Interface mutations in a minibinder against a phosphopantetheine-binding protein

The site on this phosphopantetheine-binding protein from Negativicutes poses a mixed chemical problem: its helices expose aliphatic side chains and serines, flanked by both acidic and basic residues. A binder has to cover this surface while compensating for the water it strips from polar groups. All structures and mutational effects described here come from computation, not experiment.

Target sequence: MTEELFLEKMADILDAEDDVTMDAVLADLEEWDSLSVVSYVAMANTSCGKKVNVKDVREAETIQDLYNLLK

Starting 91-residue minibinder: SNRDYIDLMGRIVGVVAALLRAARRDGTPDDVRAVGTVLGKVKALHRFLLENRRRPERVLADAPANFVEGTLPDLEAVRDIRKRLRRLAKQ

Predicted complex (target, then binder):
């Protein structure tokens, strides 16, 4: 998955009006909640065939960290 | 781990319950039914995980992922409802 496609999918998950950047801090995003976490896990499985660990998702600090889980 | 999924499901129960209240206030009868259905499903999974929290992780390793995959259309519908209600609140 390319960074461009990933950011597009994250913008959809977050219902973001602005561009989502790789360095954005998850704790600063009000839209990053438990439903968003589930949506990310679903996207990882559907788009990348990756079964991400919820612990690792909860420990992520930035959008970049979430992208790194998919590599 | 089972603990991480139990905690996640508990938080989702809370989010969906809050959305049900918002749907009853501002949504349609279809919104109430859709959100109520998902609330029942996430409560059932959360109860299942709590009842089985001491079982080995490998026994439950795929259960949360299978739940997410099997409920993805319901989760998308709930997310769409939340988006619509948030936009209405801004008007």
């Amino acid at each position: 998955m390319t960074e461009e496609l990933f950011l597009e999918k994250m913008a959809d998950i977050l219902d973001a009006e602005d561009d989502v950047t790789m360095d954005a801090v998850l704790a600063d995003l009000e839209e990053w909640d438990s439903l968003s976490v589930v949506s990310y896990v679903a996207m990882a499985n559907t788009s990348c065939g990756k079964k991400v660990n919820v612990k690792d998702v909860r420990e992520a600090e930035t959008i970049q960290d979430l992208y790194n889980l998919l590599k | 781990s089972n603990r991480d999924y139990i905690d996640l499901m508990g938080r989702i129960v809370g989010v969906v319950a809050a959305l049900l209240r918002a749907a009853r206030r501002d949504g349609t009868p279809d919104d109430v039914r859709a959100v109520g259905t998902v609330l029942g499903k996430v409560k059932a999974l959360h109860r299942f995980l709590l009842e089985n929290r001491r079982r080995p992780e490998r026994v439950l390793a795929d259960a949360p992922a299978n739940f997410v995959e099997g409920t993805l259309p319901d989760l998308e519908a709930v997310r769409d409802i939340r988006k619509r209600l948030r936009r209405l609140a801004k008007q």

The binder meets the target through helices 1 and 3. Each round mutates the template, the best design so far, and is compared with it.

Round 1 makes I12L in helix 1, where Ile12 rests against target Ser34 and Val38. The I12L variant is predicted to gain a great deal of affinity and becomes the template. Leu12 keeps both contacts and adds target Leu35, while binder residues 11 and 12 form backbone hydrogen bonds with Ser34. Moving the side-chain branch away from the backbone probably lets the helix sit closer.

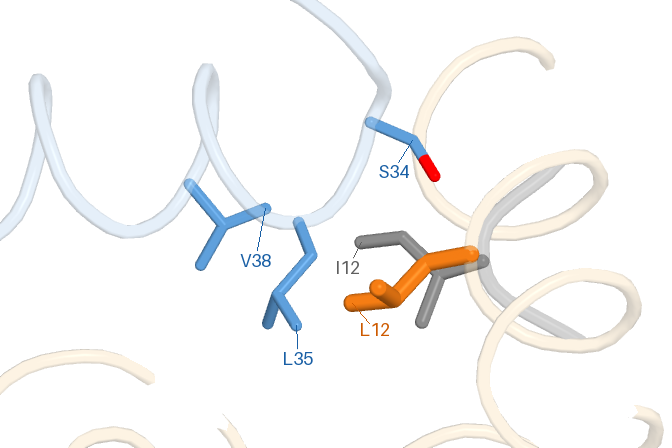
I12L beside target Ser34, Leu35 and Val38, with the old side chain gray, the new one orange and target residues blue. These views use one predicted model apiece and draw its polar contacts as dashes; the discussion ignores those that don't recur across predictions.

Round 2 makes R79M in helix 3. Arg79 forms a salt bridge with target Asp12, hydrogen-bonds to Ser39 and contacts Leu35. In the model, R79M favors binding, and it is carried forward. Met79 gives up the polar bonds but still lies against Leu35 and Ser39, and binder Arg82 gains a hydrogen bond to target Ser36. A flexible, uncharged chain seems to suit the surroundings of Leu35 better.

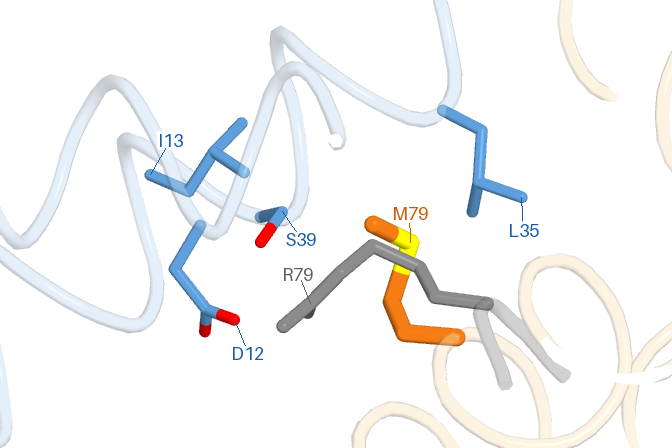
R79M with target Asp12, Ile13, Leu35 and Ser39.

Round 3 combines S1E at the N-terminus with A65D in helix 3. Ser1 grazes target Lys55, and Ala65 contacts Lys51. The pair appears to impair predicted binding severely and is dropped. Asp65 forms a salt bridge with Lys51 and Glu1 brushes target Asn53, but binder Arg11 loses its bond to Ser34. Neither mutation can be blamed individually.

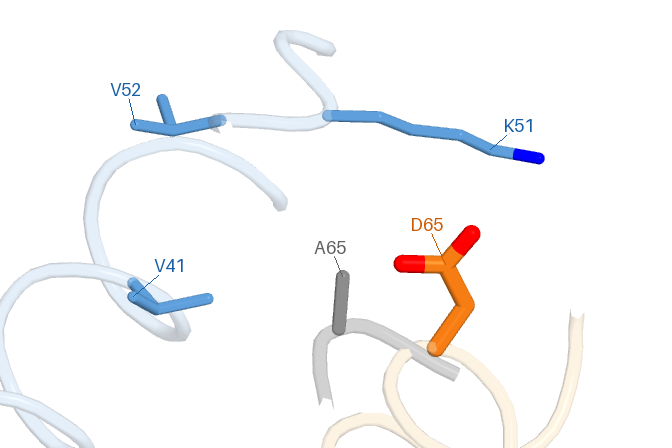
A65D with target Val41, Lys51 and Val52.

Round 4 makes D62R in helix 3, where Asp62 lies against target Lys51. This variant is expected to bind less tightly than the template. Arg62 finds no stable partner, and neighboring binder residues Pro64 and Ala65 lose contacts, plausibly because the lysine repels the new positive charge.

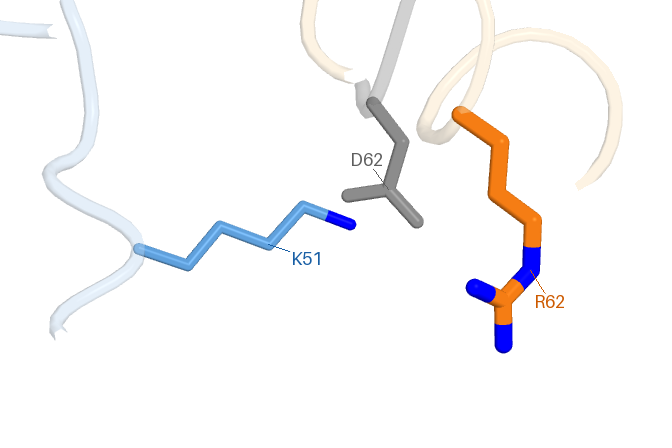
D62R near target Lys51, with the old binder superimposed on the new pose.

Round 5 makes A61S in helix 3, at an alanine that only skims target Asn53. The A61S variant loses computed affinity. Ser61 has no lasting target contact, and the hydrogen bond from binder Asn66 to target Lys51 disappears. Serine's lower helix propensity may contribute.

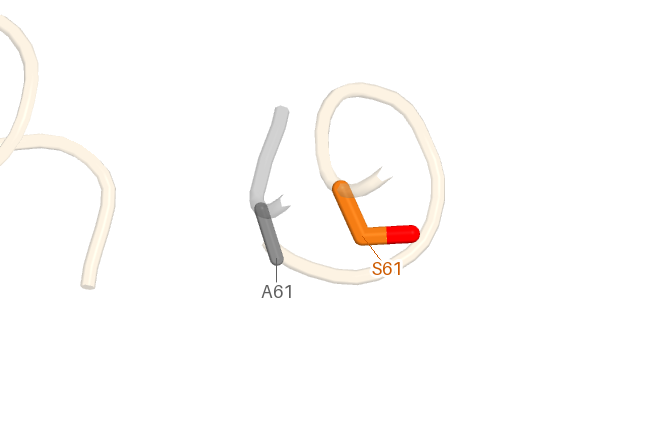
A61S, with the old binder superimposed on the new pose and no target residue close enough to draw.

Round 6 makes L8Y in helix 1, where Leu8 nestles among target Ser34, Val37 and Val54. L8Y is predicted to disfavor binding strongly. Tyr8 retains those contacts, reaches Arg58 and hydrogen-bonds to the Ser34 backbone, but binder residues 11 and 12 lose their own bonds to Ser34. The larger ring probably displaces this part of the helix.

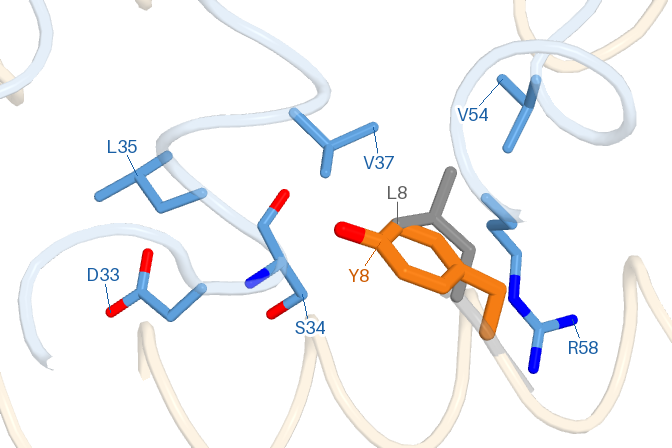
L8Y with target residues including Ser34, Val37, Val54 and Arg58.

Round 7 makes L12V, replacing the leucine that spans target Ser34, Leu35 and Val38. L12V appears to impair modelled binding. Val12 touches only Ser34, and both backbone hydrogen bonds are lost. Valine and isoleucine are both β-branched and both rank below leucine, suggesting that shape matters here beyond hydrophobicity.

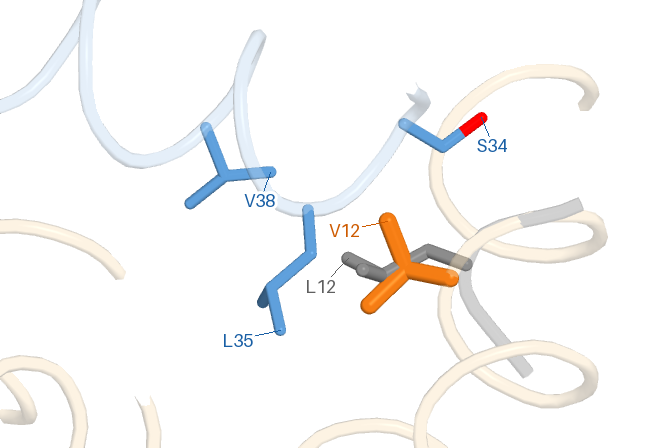
L12V with target Ser34, Leu35 and Val38.

Round 8 makes L72K in helix 3, where Leu72 covers target Ala42 and Thr46. Predicted binding is weaker than the template's. Lys72 makes only glancing contact with Thr46, and this small, uncharged patch likely offers little to compensate for burying an amine.

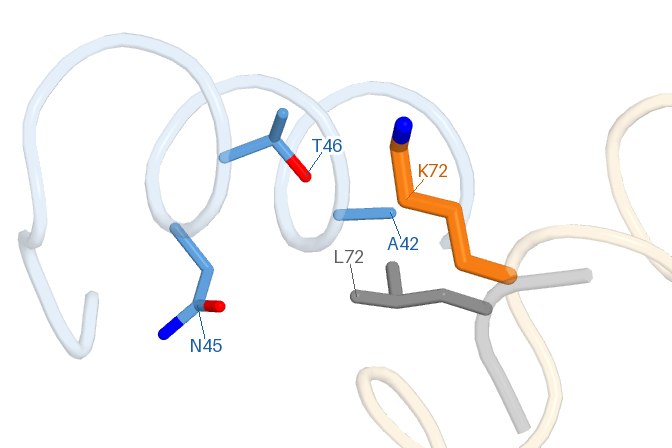
L72K with target Ala42, Asn45 and Thr46.

Round 9 makes M79N, at the methionine lying over target Leu35 and Ser39. The M79N variant is computed to lose much affinity. Asn79 hardly reaches these residues or target Asp12 and Ile13. It is probably too short and polar to fill the space, so lack of charge alone does not suffice.

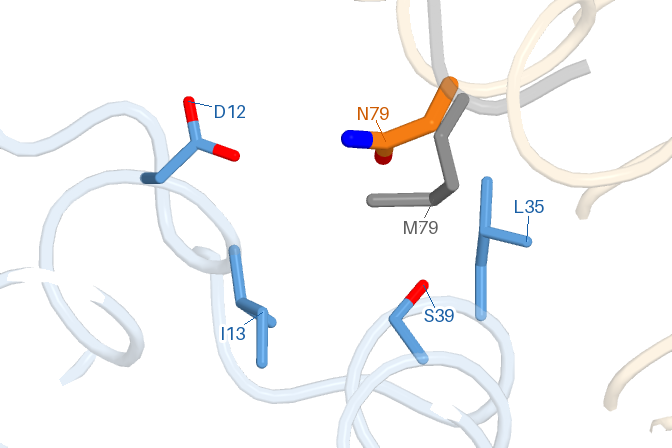
M79N with target Asp12, Ile13, Leu35 and Ser39.

Round 10 makes S1A, at the terminal serine that lightly touches target Lys55. In the prediction, S1A strongly disfavors binding. Ala1 has no persistent contact, and distant interactions lapse, including that of binder Val15 with target Leu35. The local contacts do not explain so large an effect.

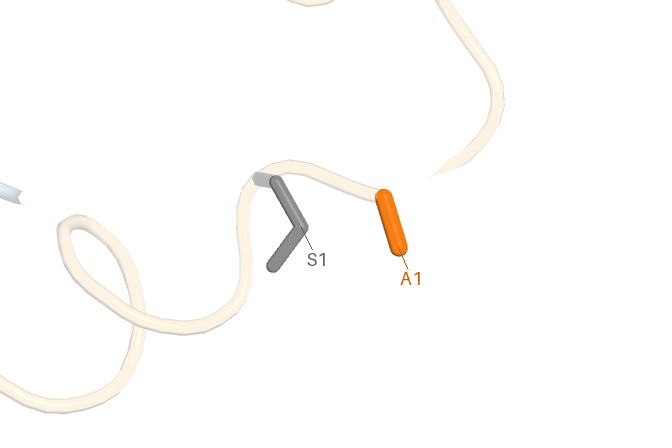
S1A, with the old binder superimposed on the new pose and no target residue within drawing range.

Round 11 makes E69L in helix 3, where Glu69 skirts target Asn45 and Lys51. E69L appears to have essentially no effect on predicted binding, and the template stands. Leu69 settles against Asn45, while gains and losses elsewhere may cancel. The salt bridge from binder Glu57 to target Lys55 disappears here, as in several lower-ranked variants, so its loss alone is unlikely to explain their results.

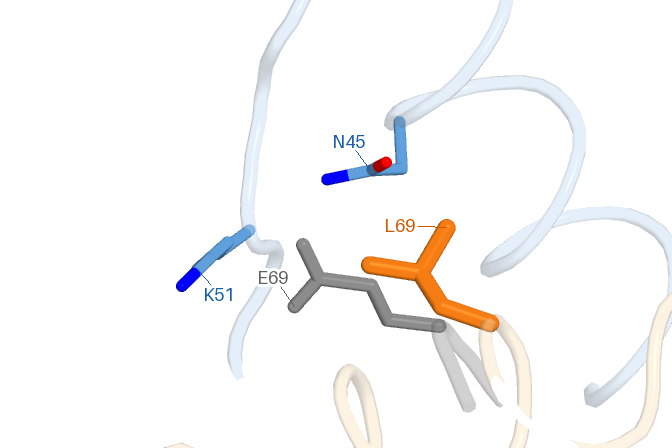
E69L with target Asn45 and Lys51.

Round 12 pairs D4E in helix 1 with M79W. Asp4 forms a salt bridge with target Arg58, and Met79 contacts Leu35 and Ser39. The variant is expected to bind far less tightly than the template. Glu4 trades the bridge for a backbone hydrogen bond and a contact with target Lys55, while Trp79 keeps only Ser39. The indole may be too bulky, although the two effects are not separated.

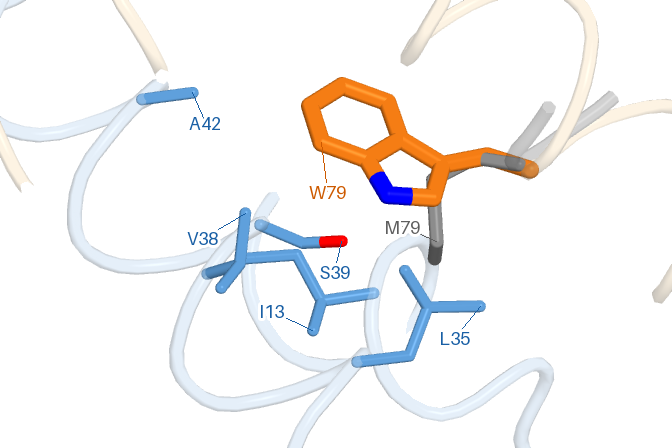
M79W with target Ile13, Leu35, Val38, Ser39 and Ala42.

Round 13 combines L72F and M79R, changing the residues that cover target Ala42 and Thr46, and Leu35 and Ser39, respectively. The variant shows a large loss of predicted affinity. Phe72 touches only Ala42, and Arg79 regains the bridge to target Asp12 at the expense of methionine's packing. This agrees with round 2 but leaves the phenylalanine's share unknown.

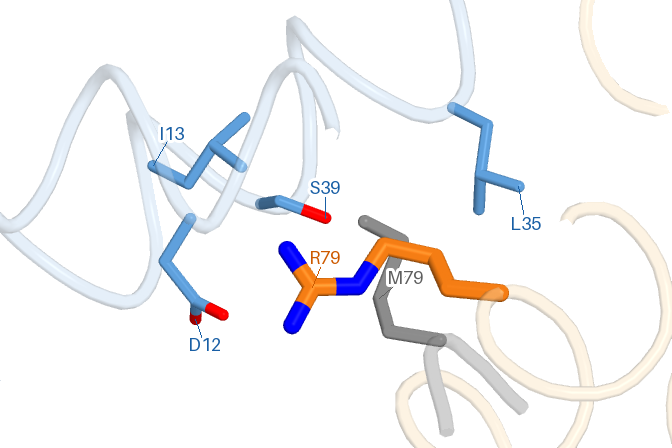
M79R with target Asp12, Ile13, Leu35 and Ser39.

Round 14 makes N66L in helix 3, where Asn66 hydrogen-bonds to target Lys51. N66L disfavors binding in the model. Leu66 makes no stable contact, and its side chain's inability to accept the lysine's hydrogen bond is the likely cause.

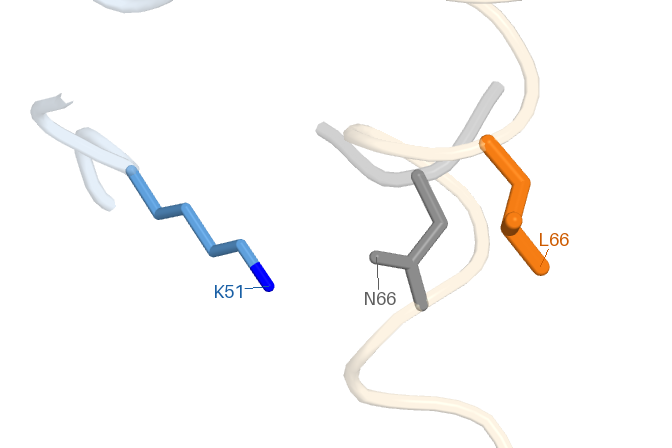
N66L with target Lys51.

Round 15 combines R11D in helix 1 with V38Y in helix 2. Arg11 has a backbone hydrogen bond with target Ser34, while the binder's Val38 has no consistent target contact. The pair appears to improve predicted binding, and both mutations enter the template. Asp11 keeps the bond, Tyr38 grazes target Leu35 and Val38, and binder Val15 gains contact with target Asp33. Aspartate may relieve repulsion from target Arg58, which lies near Arg11 in the starting design, but neither mutation is tested alone.

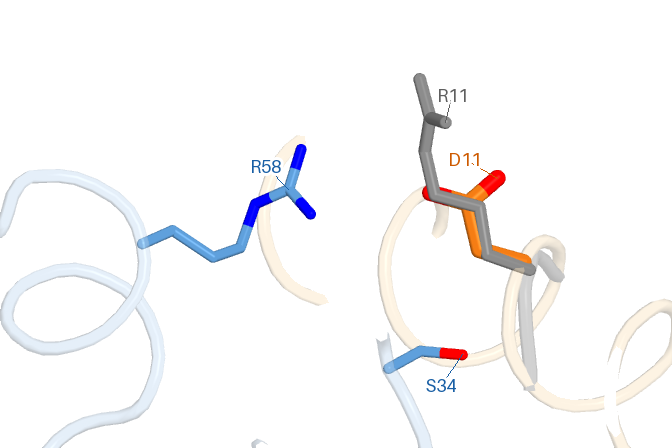
R11D with target Ser34 and Arg58.

Round 16 combines D11E and L12K. Both existing residues form backbone hydrogen bonds with target Ser34, and Leu12 also lies against Ser34, Leu35 and Val38. The variant is predicted to bind much less tightly than the template and is dropped. Glu11 exchanges its bond for a salt bridge with target Arg58. Lys12 keeps its bond but puts a charged side chain against Leu35 and Val38, a plausible penalty that cannot be separated from the change at position 11.

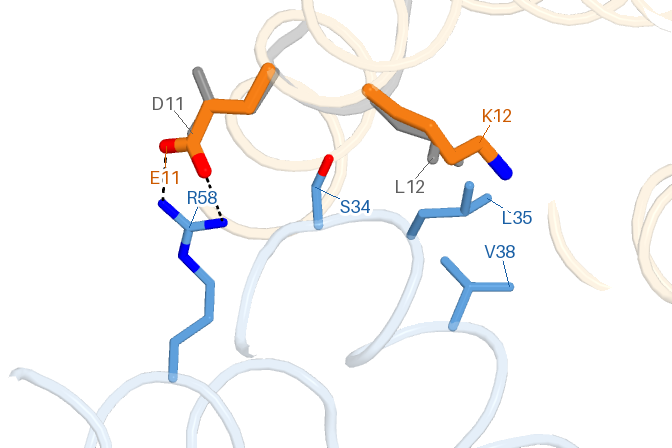
L12K and D11E with target Ser34, Leu35, Val38 and Arg58.

The best design overall is the round 15 variant, which carries R11D, I12L, V38Y and R79M. It ranks far above the start, and its interface is predicted with confidence.

Final sequence: SNRDYIDLMGDLVGVVAALLRAARRDGTPDDVRAVGTYLGKVKALHRFLLENRRRPERVLADAPANFVEGTLPDLEAVMDIRKRLRRLAKQ

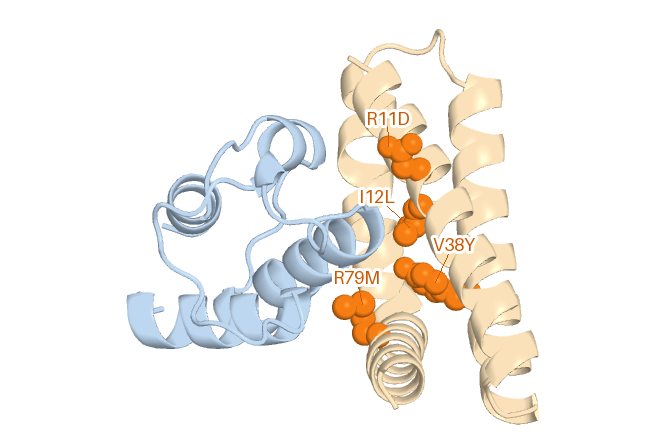
The final complex, with the target pale blue, the binder pale orange and side chains that differ from the start as orange spheres.

The predictions favor a binder that covers target Leu35, Val38 and their neighbors with well-fitted, nonaromatic hydrophobic side chains: leucine at binder positions 8, 12 and 72 and methionine at 79, supported by Val15, Val68, Leu75 and Val78. They also favor backbone hydrogen bonds from positions 11 and 12 to target Ser34, the combination of binder Asp11 and Tyr38, and Asp62 and Asn66 beside target Lys51. At the edges, binder Asp4 pairs with target Arg58, while Arg82, Arg86, Arg87 and Lys90, which are not varied, meet target Asp33, Glu31, Asp15 and Glu17.

The models disfavor β-branching at binder position 12, tyrosine at 8, positive charge at 62, 72 or 79, asparagine at 79 and leucine at 66. They also prefer keeping Ser1 and Ala61, despite their slight contacts. A new salt bridge is a poor guide to predicted affinity when it comes with lost packing or lost bonds to target Ser34.